Edits to a minibinder against the sigma factor SigM

The target is SigM, an ECF RNA polymerase sigma factor from Pseudomonadota. The site is a mostly helical surface in the C-terminal part of the chain, where hydrophobic side chains lie among charged ones. All structures and binding effects described here are computed, and none has been measured.

Target sequence: MEWADLMRAANAGDEAAYARLLKGLAIELRAFVRGALARSNSAVDVEDIVQETLIAIHLKRHTWIDTEPFGPWMRAIARHKFIDAMRRIGRRVHVPIEDFENLLSAEEANPDTPRSDVEKHLPQLPDRQRGVVQSIALDGRSISETAKQFAMSEGAVRVALHRGVKTLAGVMRGAV

Starting binder, 70 residues: SRRREEEDRRFERDARALRWIIFRILFQFRDYLVERRGQSEAENRAEAERLRRELLAIHDGFVDKRRRRR

The two are predicted to dock like this:
């Protein structure tokens, strides 16, 4: 039984599926967080990090695109919450996305094809849209970092992302 | 037909790529909005939901227009 199936059922109103999803995620998150903290020998409460991550998953649940892998969506949330928790206790922790790969990794499809397909069309985007989409979606930089890099407001970055995705969709439709 | 099958396969690749890029953007953009002030959490959530709808509408429009042309 896959995480994505449980999440789809939960989003359709199945409360039992949602309870099962959250219980399973708590088990996986606890194991991961304990492993990550063992390296830092931190006094941080593992349960607090797990709880905050589950709350973030709950608050963001309707932003998951239900035809896409659940793992990458969940891993990004978990990574951010782990880093936020470490920052609050004054610790600097570098946790690359690769360290989170074991968290729900069995659900991840081969991502090479979607990335390469996007990259084939990126040159057709106007320079600003292309640069912002590259920075955010492909390079994984934050909105704030990207805004500074391109001398834009954070609101302008949001507009450029929306326009960039729309242009990309248009180019894909017309690519003959 | 062979041409229609090739067009369907290309369409599926393009739709998948579009979903993938939207997925990556939503993680970066939503985290930014969610981390704003607690007293405006409802407003941040509404803005995040609006932006999610806007980006998914691009995907849905891509899928719907392609199917109508078949």
């Amino acid at each position: 039984m896959e995480w994505a199936d449980l999440m789809r059922a939960a989003n359709a109103g199945d409360e039992a599926a949602y309870a099962r999803l959250l219980k399973g995620l708590a088990i996986e998150l606890r194991a991961f967080v304990r492993g990550a903290l063992a390296r830092s020998n931190s006094a941080v409460d593992v349960e607090d990090i797990v709880q905050e991550t589950l709350i973030a998953i709950h608050l963001k649940r309707h932003t998951w695109i239900d035809t896409e892998p659940f793992g990458p969506w969940m891993r990004a949330i978990a990574r951010h919450k782990f880093i936020d928790a470490m920052r609050r206790i004054g610790r600097r922790v570098h946790v690359p996305i690769e360290d989170f790969e074991n968290l729900l990794s069995a659900e991840e499809a081969n991502p090479d094809t979607p990335r390469s397909d996007v990259e084939k069309h990126l040159p057709q985007l106007p320079d600003r849209q292309r640069g912002v989409v590259q920075s955010i979606a492909l390079d994984g930089r934050s909105i704030s970092e990207t805004a500074k890099q391109f001398a834009m407001s954070e609101g302008a970055v949001r507009v450029a992302l929306h326009r960039g995705v729309k242009t990309l969709a248009g180019v894909m439709r017309g690519a003959v | 037909s062979r041409r229609r099958e090739e067009e369907d396969r290309r369409f599926e690749r393009d739709a998948r790529a579009l979903r993938w890029i939207i997925f990556r953007i939503l993680f970066q953009f939503r985290d930014y909005l969610v981390e704003r002030r607690g007293q405006s959490e409802a407003e941040n959530r509404a803005e995040a939901e609006r932006l999610r709808r806007e980006l998914l509408a691009i995907h849905d429009g891509f899928v719907d227009k392609r199917r109508r042309r078949r």

The binder presents two helices. On helix 1, Trp20 and Ile21 share target Val118, while Phe29 and Tyr32 meet target Ile143. On helix 2, Leu51, Leu55, Ile58 and Phe62 follow the target from Arg158 to Arg173. Each candidate is made from, and ranked against, the incumbent, meaning the best design so far.

Candidate 1. For R19Q, predicted binding is about unchanged from the starting design, which remains the incumbent. Arg19, on binder helix 1, only grazes target Thr67, and glutamine finds no lasting partner, so little direct contact is at stake.

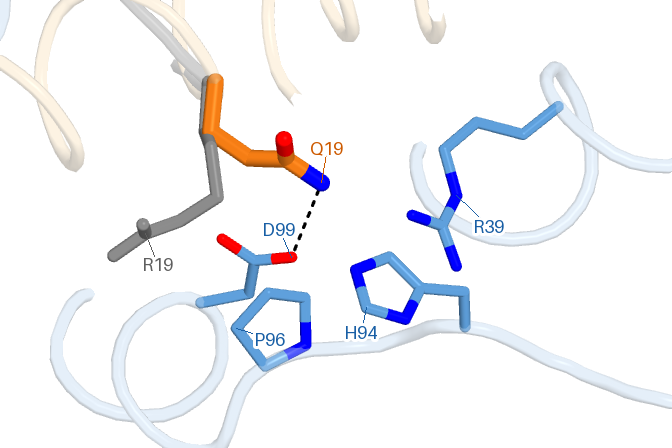
R19Q is shown with the old side chain in gray, the new one in orange, and target Arg39, His94, Pro96 and Asp99 in blue. These views use one predicted model apiece and draw its polar contacts as dashes; the text goes by what most predictions agree on, which may be fewer bonds.

Candidate 2. Against the incumbent, E49D is predicted to leave binding much the same, and it is not kept. Neither acid engages the target from this helix 2 position, which probably explains why a shorter side chain of the same charge matters little.

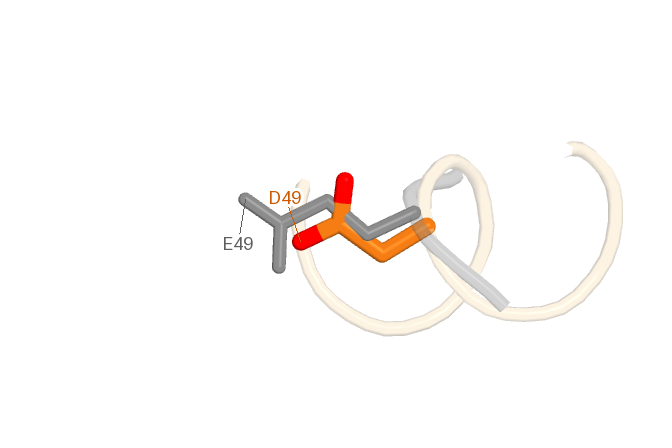
E49D is shown with no target residue near enough to draw.

Candidate 3. Introduced into the incumbent, I58Q produces a large loss in predicted binding and is dropped. Ile58, on binder helix 2, rests against target Val165 and Lys166. Glutamine reaches the same pair in a shifted pose, but likely pays a price for placing a polar amide against nonpolar carbon. A new salt bridge from binder Glu47 to target Arg158 does not make up the difference.

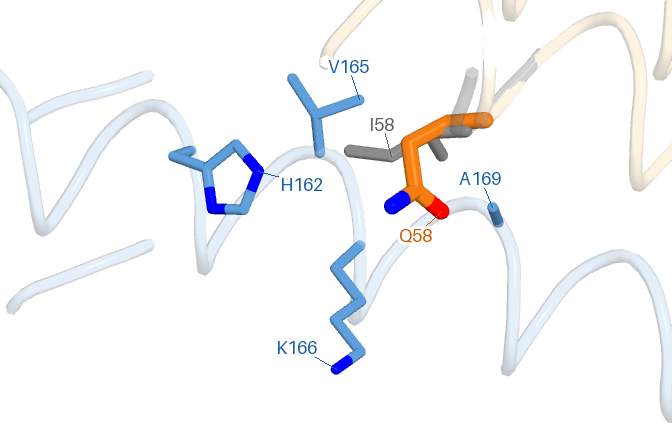
I58Q is shown with target His162, Val165, Lys166 and Ala169.

Candidate 4. Introducing R19V lowers the binder's computed affinity, so Arg19 stays. Valine lies against target His58, the binder moves, and its Gln28 loses a hydrogen bond to the backbone of target Gly140 while coming to rest against that residue. The rearrangement may contribute, but the contacts give no clear cause.

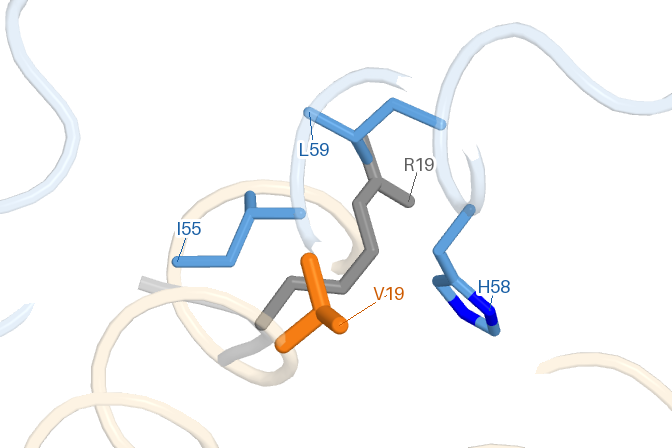
R19V is shown with target Ile55, His58 and Leu59.

Candidate 5. After I21L, the binder is expected to roughly match the incumbent in affinity, and the edit is set aside. Ile21, on binder helix 1, sits among target Val118, Val133 and Ala137. With a shift in pose, leucine keeps both valines and trades Ala137 for Val165, suggesting that this hydrophobic patch accepts either shape.

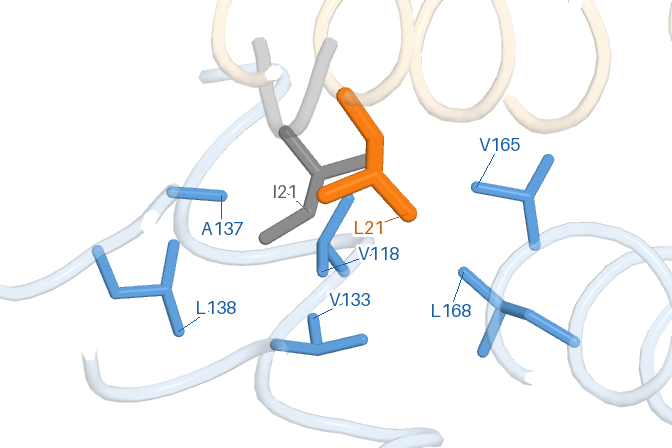
I21L is shown with target Val118, Val133, Ala137 and Val165.

Candidate 6. The F23W variant's modelled grip is neither clearly tighter nor looser, so the incumbent stands. Phe23, on binder helix 1, brushes target Pro69 and Pro72, whereas tryptophan leans on target Ile65. These residues lie outside the main site, where a larger ring appears to add little.

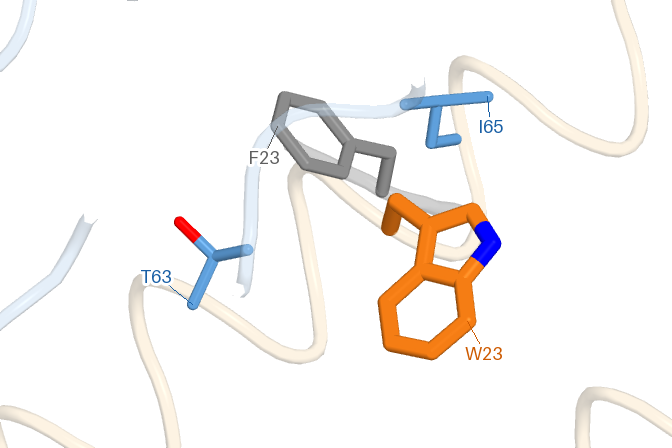
F23W is shown with target Thr63 and Ile65.

Candidate 7. For R52L, the prediction is essentially unchanged binding, and the edit is not carried forward. Neither side chain holds a target contact from this helix 2 position. The pose adjusts with gains and losses that may offset each other: for example, binder Leu51 reaches target His162, while binder Tyr32 loses its packing against target Glu154.

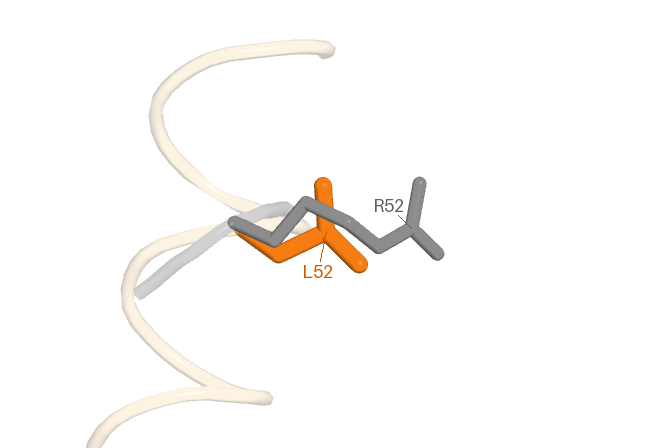
R52L is shown with no target residue within drawing range.

Candidate 8. Against the incumbent, A17Y is predicted to give a comparable binder and is not adopted. Ala17, on binder helix 1, lightly touches target Pro114, Asp117, Val118 and Met172. Tyrosine settles more fully against Val118 and Met172, but the pose changes, and binder Arg16 and Trp20 lose target Pro114 and Arg115, respectively. The ring seems to fit at its neighbors' expense.

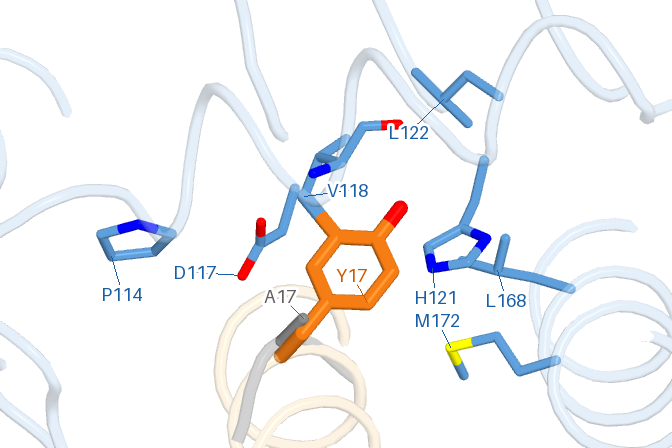
A17Y is shown with target Pro114, Asp117, Val118 and Met172.

Candidate 9. Placed in the incumbent, A17E produces a steep drop in computed binding and is rejected. Where alanine makes only glancing contact, glutamate presses against target Asp117 and Val118 and hydrogen bonds to their backbone, bringing two negative charges together. The binder shifts, its Arg16 and Trp20 both leave target Pro114, and Trp20 also leaves target Arg115. Since the larger tyrosine is tolerated, charge is a likelier cause than bulk.

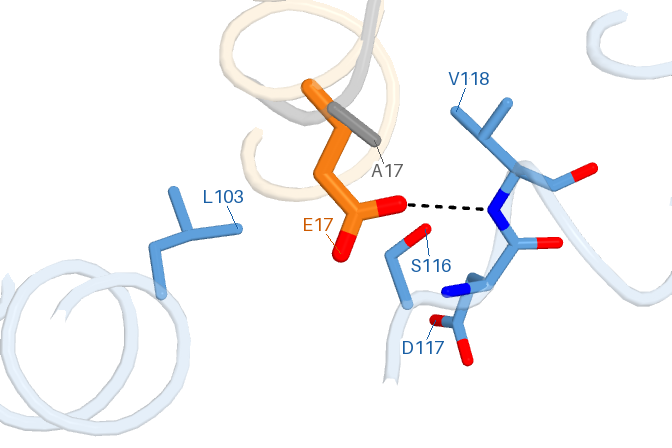
A17E is shown with target Leu103, Ser116, Asp117 and Val118.

Candidate 10. Introducing K65W raises predicted affinity, and this variant becomes the incumbent. Lys65, near the end of binder helix 2, holds a positive charge against target Arg173. Tryptophan keeps that contact and extends to target Val176, plausibly replacing repulsion with a broad, neutral surface suited to arginine. In the altered pose, binder Leu18 and Ile58 also gain target Leu168 and His162, respectively, and binder Glu47 forms a salt bridge with target Arg158.

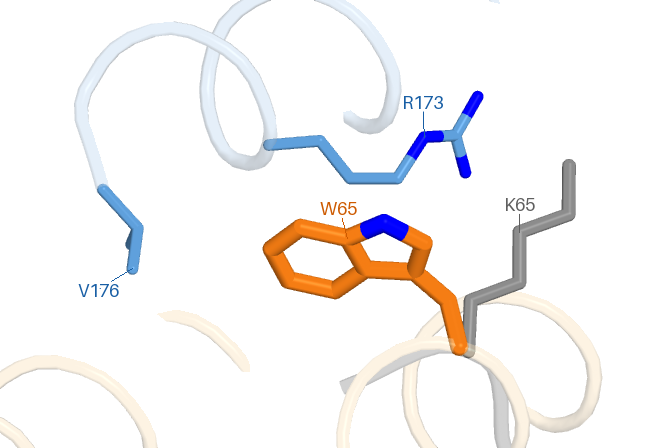
K65W is shown with target Arg173 and Val176.

Candidate 11. After L51F, the binder is expected to gain affinity over the incumbent, and the edit is carried forward alongside K65W. Both side chains reach from helix 2 to target Arg158, but a flat aromatic ring may cover the arginine better. As the pose moves, binder Leu18 adds target Met172, and the salt bridge from binder Glu47 is lost.

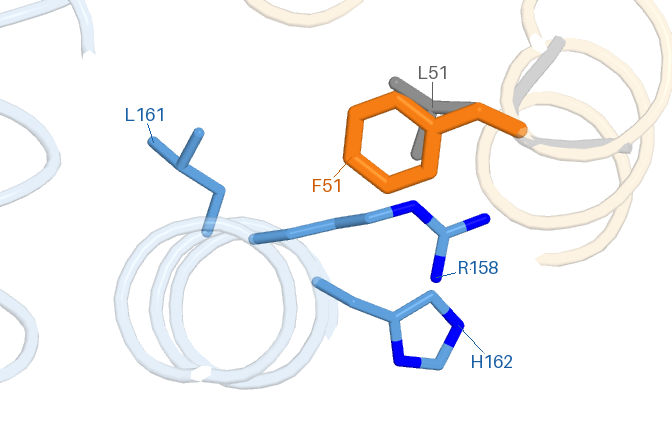
L51F is shown with target Arg158, Leu161 and His162.

Candidate 12. With R19Q, now on the K65W+L51F background, the predicted grip is looser than before, and the edit is discarded. Neither residue has a persistent target contact, but the pose shifts and binder Arg16 loses its hydrogen bond to the backbone of target Asp112. The contrast with candidate 1 suggests an indirect effect that depends on the rest of the design.

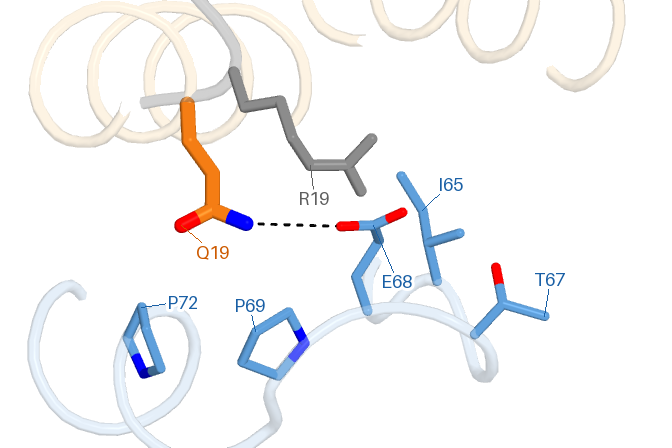
R19Q is shown with target Ile65, Thr67, Glu68, Pro69 and Pro72.

Candidate 13. For R69L, computed binding is about level with the incumbent, which is retained. Arg69, at the tip of binder helix 2, just skims target Val176, and leucine has no stable contact. The position appears too peripheral to make use of a hydrophobic side chain.

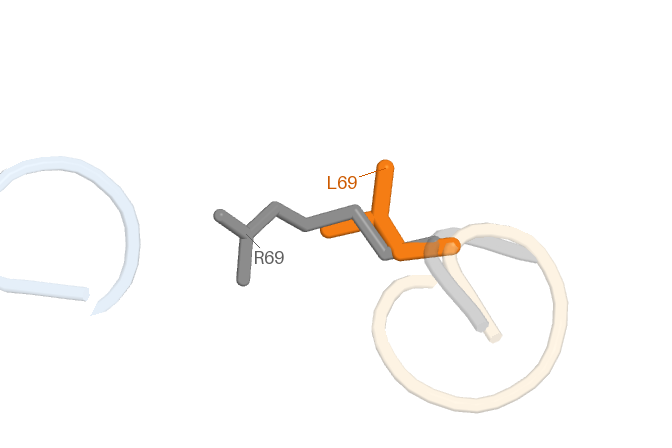
R69L is shown with no target residue close enough to include.

Candidate 14. Against the incumbent, R13L is predicted to bind about equally well and is not kept. Arg13, on binder helix 1, lies near the like charge of target Lys120. Leucine removes that pairing but makes only faint contact with target Asp117, while binder Gln28 regains its hydrogen bond to target Gly140. Relieving a repulsion is apparently not enough here.

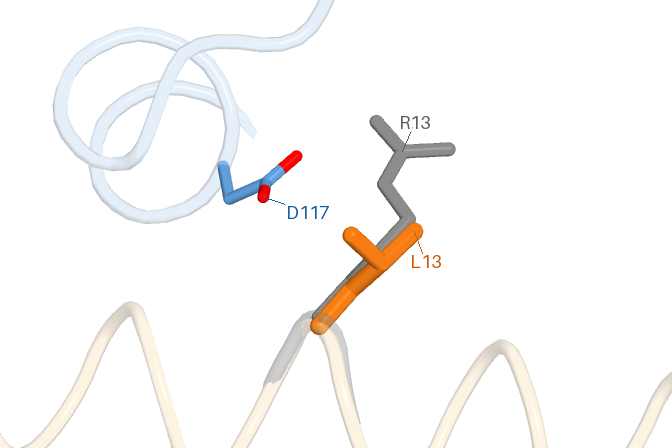
R13L is shown with target Asp117.

Candidate 15. Introduced into the incumbent, F29Q produces a loss in modelled binding and is dropped. Phe29, on binder helix 1, spans target Ile143 and Arg158, whereas glutamine holds only Ile143. The pose shifts, and target Arg158 switches its salt bridge from binder Glu54 to binder Glu47. The missing aromatic surface is the probable cost.

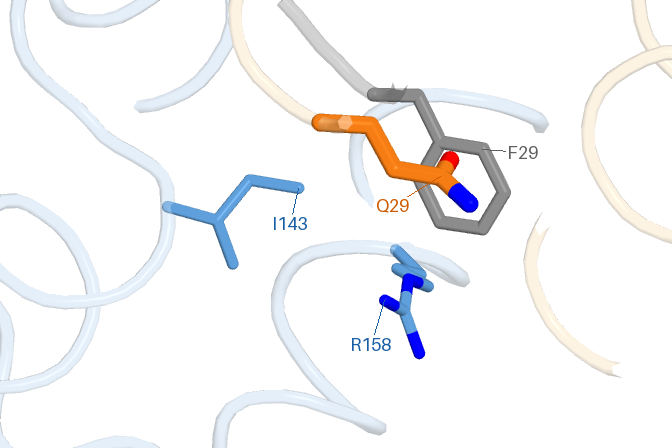
F29Q is shown with target Ile143 and Arg158.

Candidate 16. Introducing F27P raises computed affinity, making this variant the incumbent. Although binder Phe27 meets target Ala76 in the starting design, neither it nor proline has a steady contact on the present background. Proline tends to bend or break a helix and may reshape helix 1, consistent with the change in pose, but the contacts do not explain the gain.

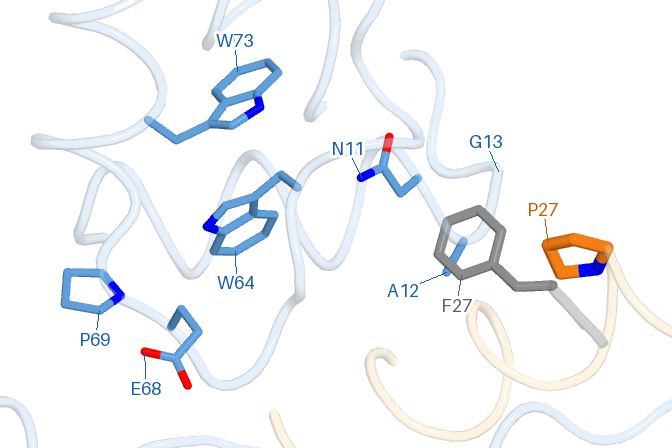
F27P is shown with target Asn11, Trp64, Glu68, Pro69 and Trp73.

Candidate 17. After I21L, predicted affinity is on a par with the incumbent, so the binder keeps Ile21. Leucine again holds target Val118 and Val133 and picks up Val165, here giving up Ala137 and Leu168. Binder Leu18 also loses target Leu168. As in candidate 5, one set of hydrophobic contacts seems to substitute for another.

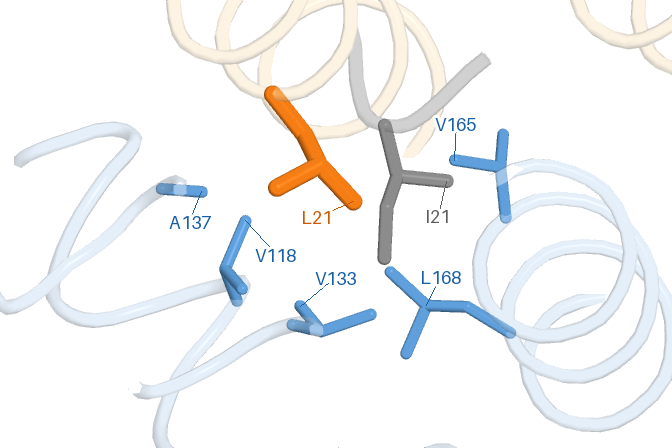
I21L is shown with target Val118, Val133, Ala137, Val165 and Leu168.

The best design overall is F27P+L51F+K65W. It ranks far above the start in predicted binding, and its interface is modelled with confidence.

Final sequence: SRRREEEDRRFERDARALRWIIFRILPQFRDYLVERRGQSEAENRAEAERFRRELLAIHDGFVDWRRRRR

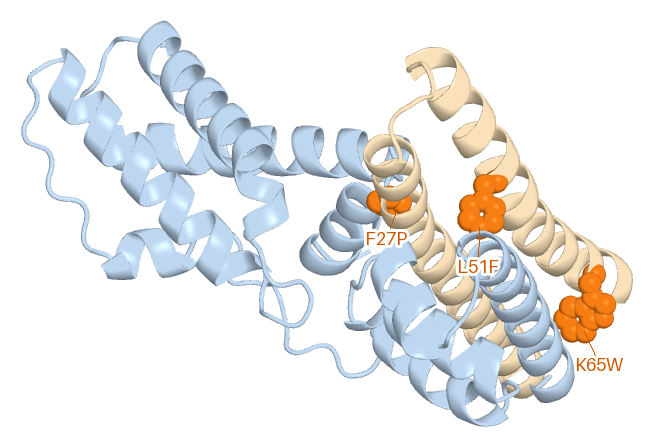
The final complex is shown with the target in pale blue, the binder in pale orange and the F27P+L51F+K65W side chains as orange spheres.

The predictions favor a continuous hydrophobic face across both binder helices. Leu18, Trp20, Ile21, Ile22, Ile25, Leu55, Ile58 and Phe62 cover a target surface that includes Val118, Val133, Leu161, Val165 and Met172. Of these binder positions, only 21 and 58 are varied: the first accepts isoleucine or leucine, and the second strongly prefers isoleucine to glutamine. Aromatic side chains are favored beside two target arginines, with binder Phe29 and Phe51 at Arg158 and binder Trp65 at Arg173. Untested polar contacts complete the interface, including those from binder Arg16, Tyr32 and Glu54 to target Asp117, Glu154 and Arg158, respectively.

The predictions also favor proline at binder position 27 and arginine at 19, though direct contacts explain neither and both preferences may depend on this scaffold. The edits tried at binder positions 13, 23, 49, 52 and 69 make little difference. The changes the models suggest avoiding are glutamine in place of the hydrophobic residues at 29 and 58, and a negative charge at 17 beside target Asp117, where alanine or tyrosine is tolerated.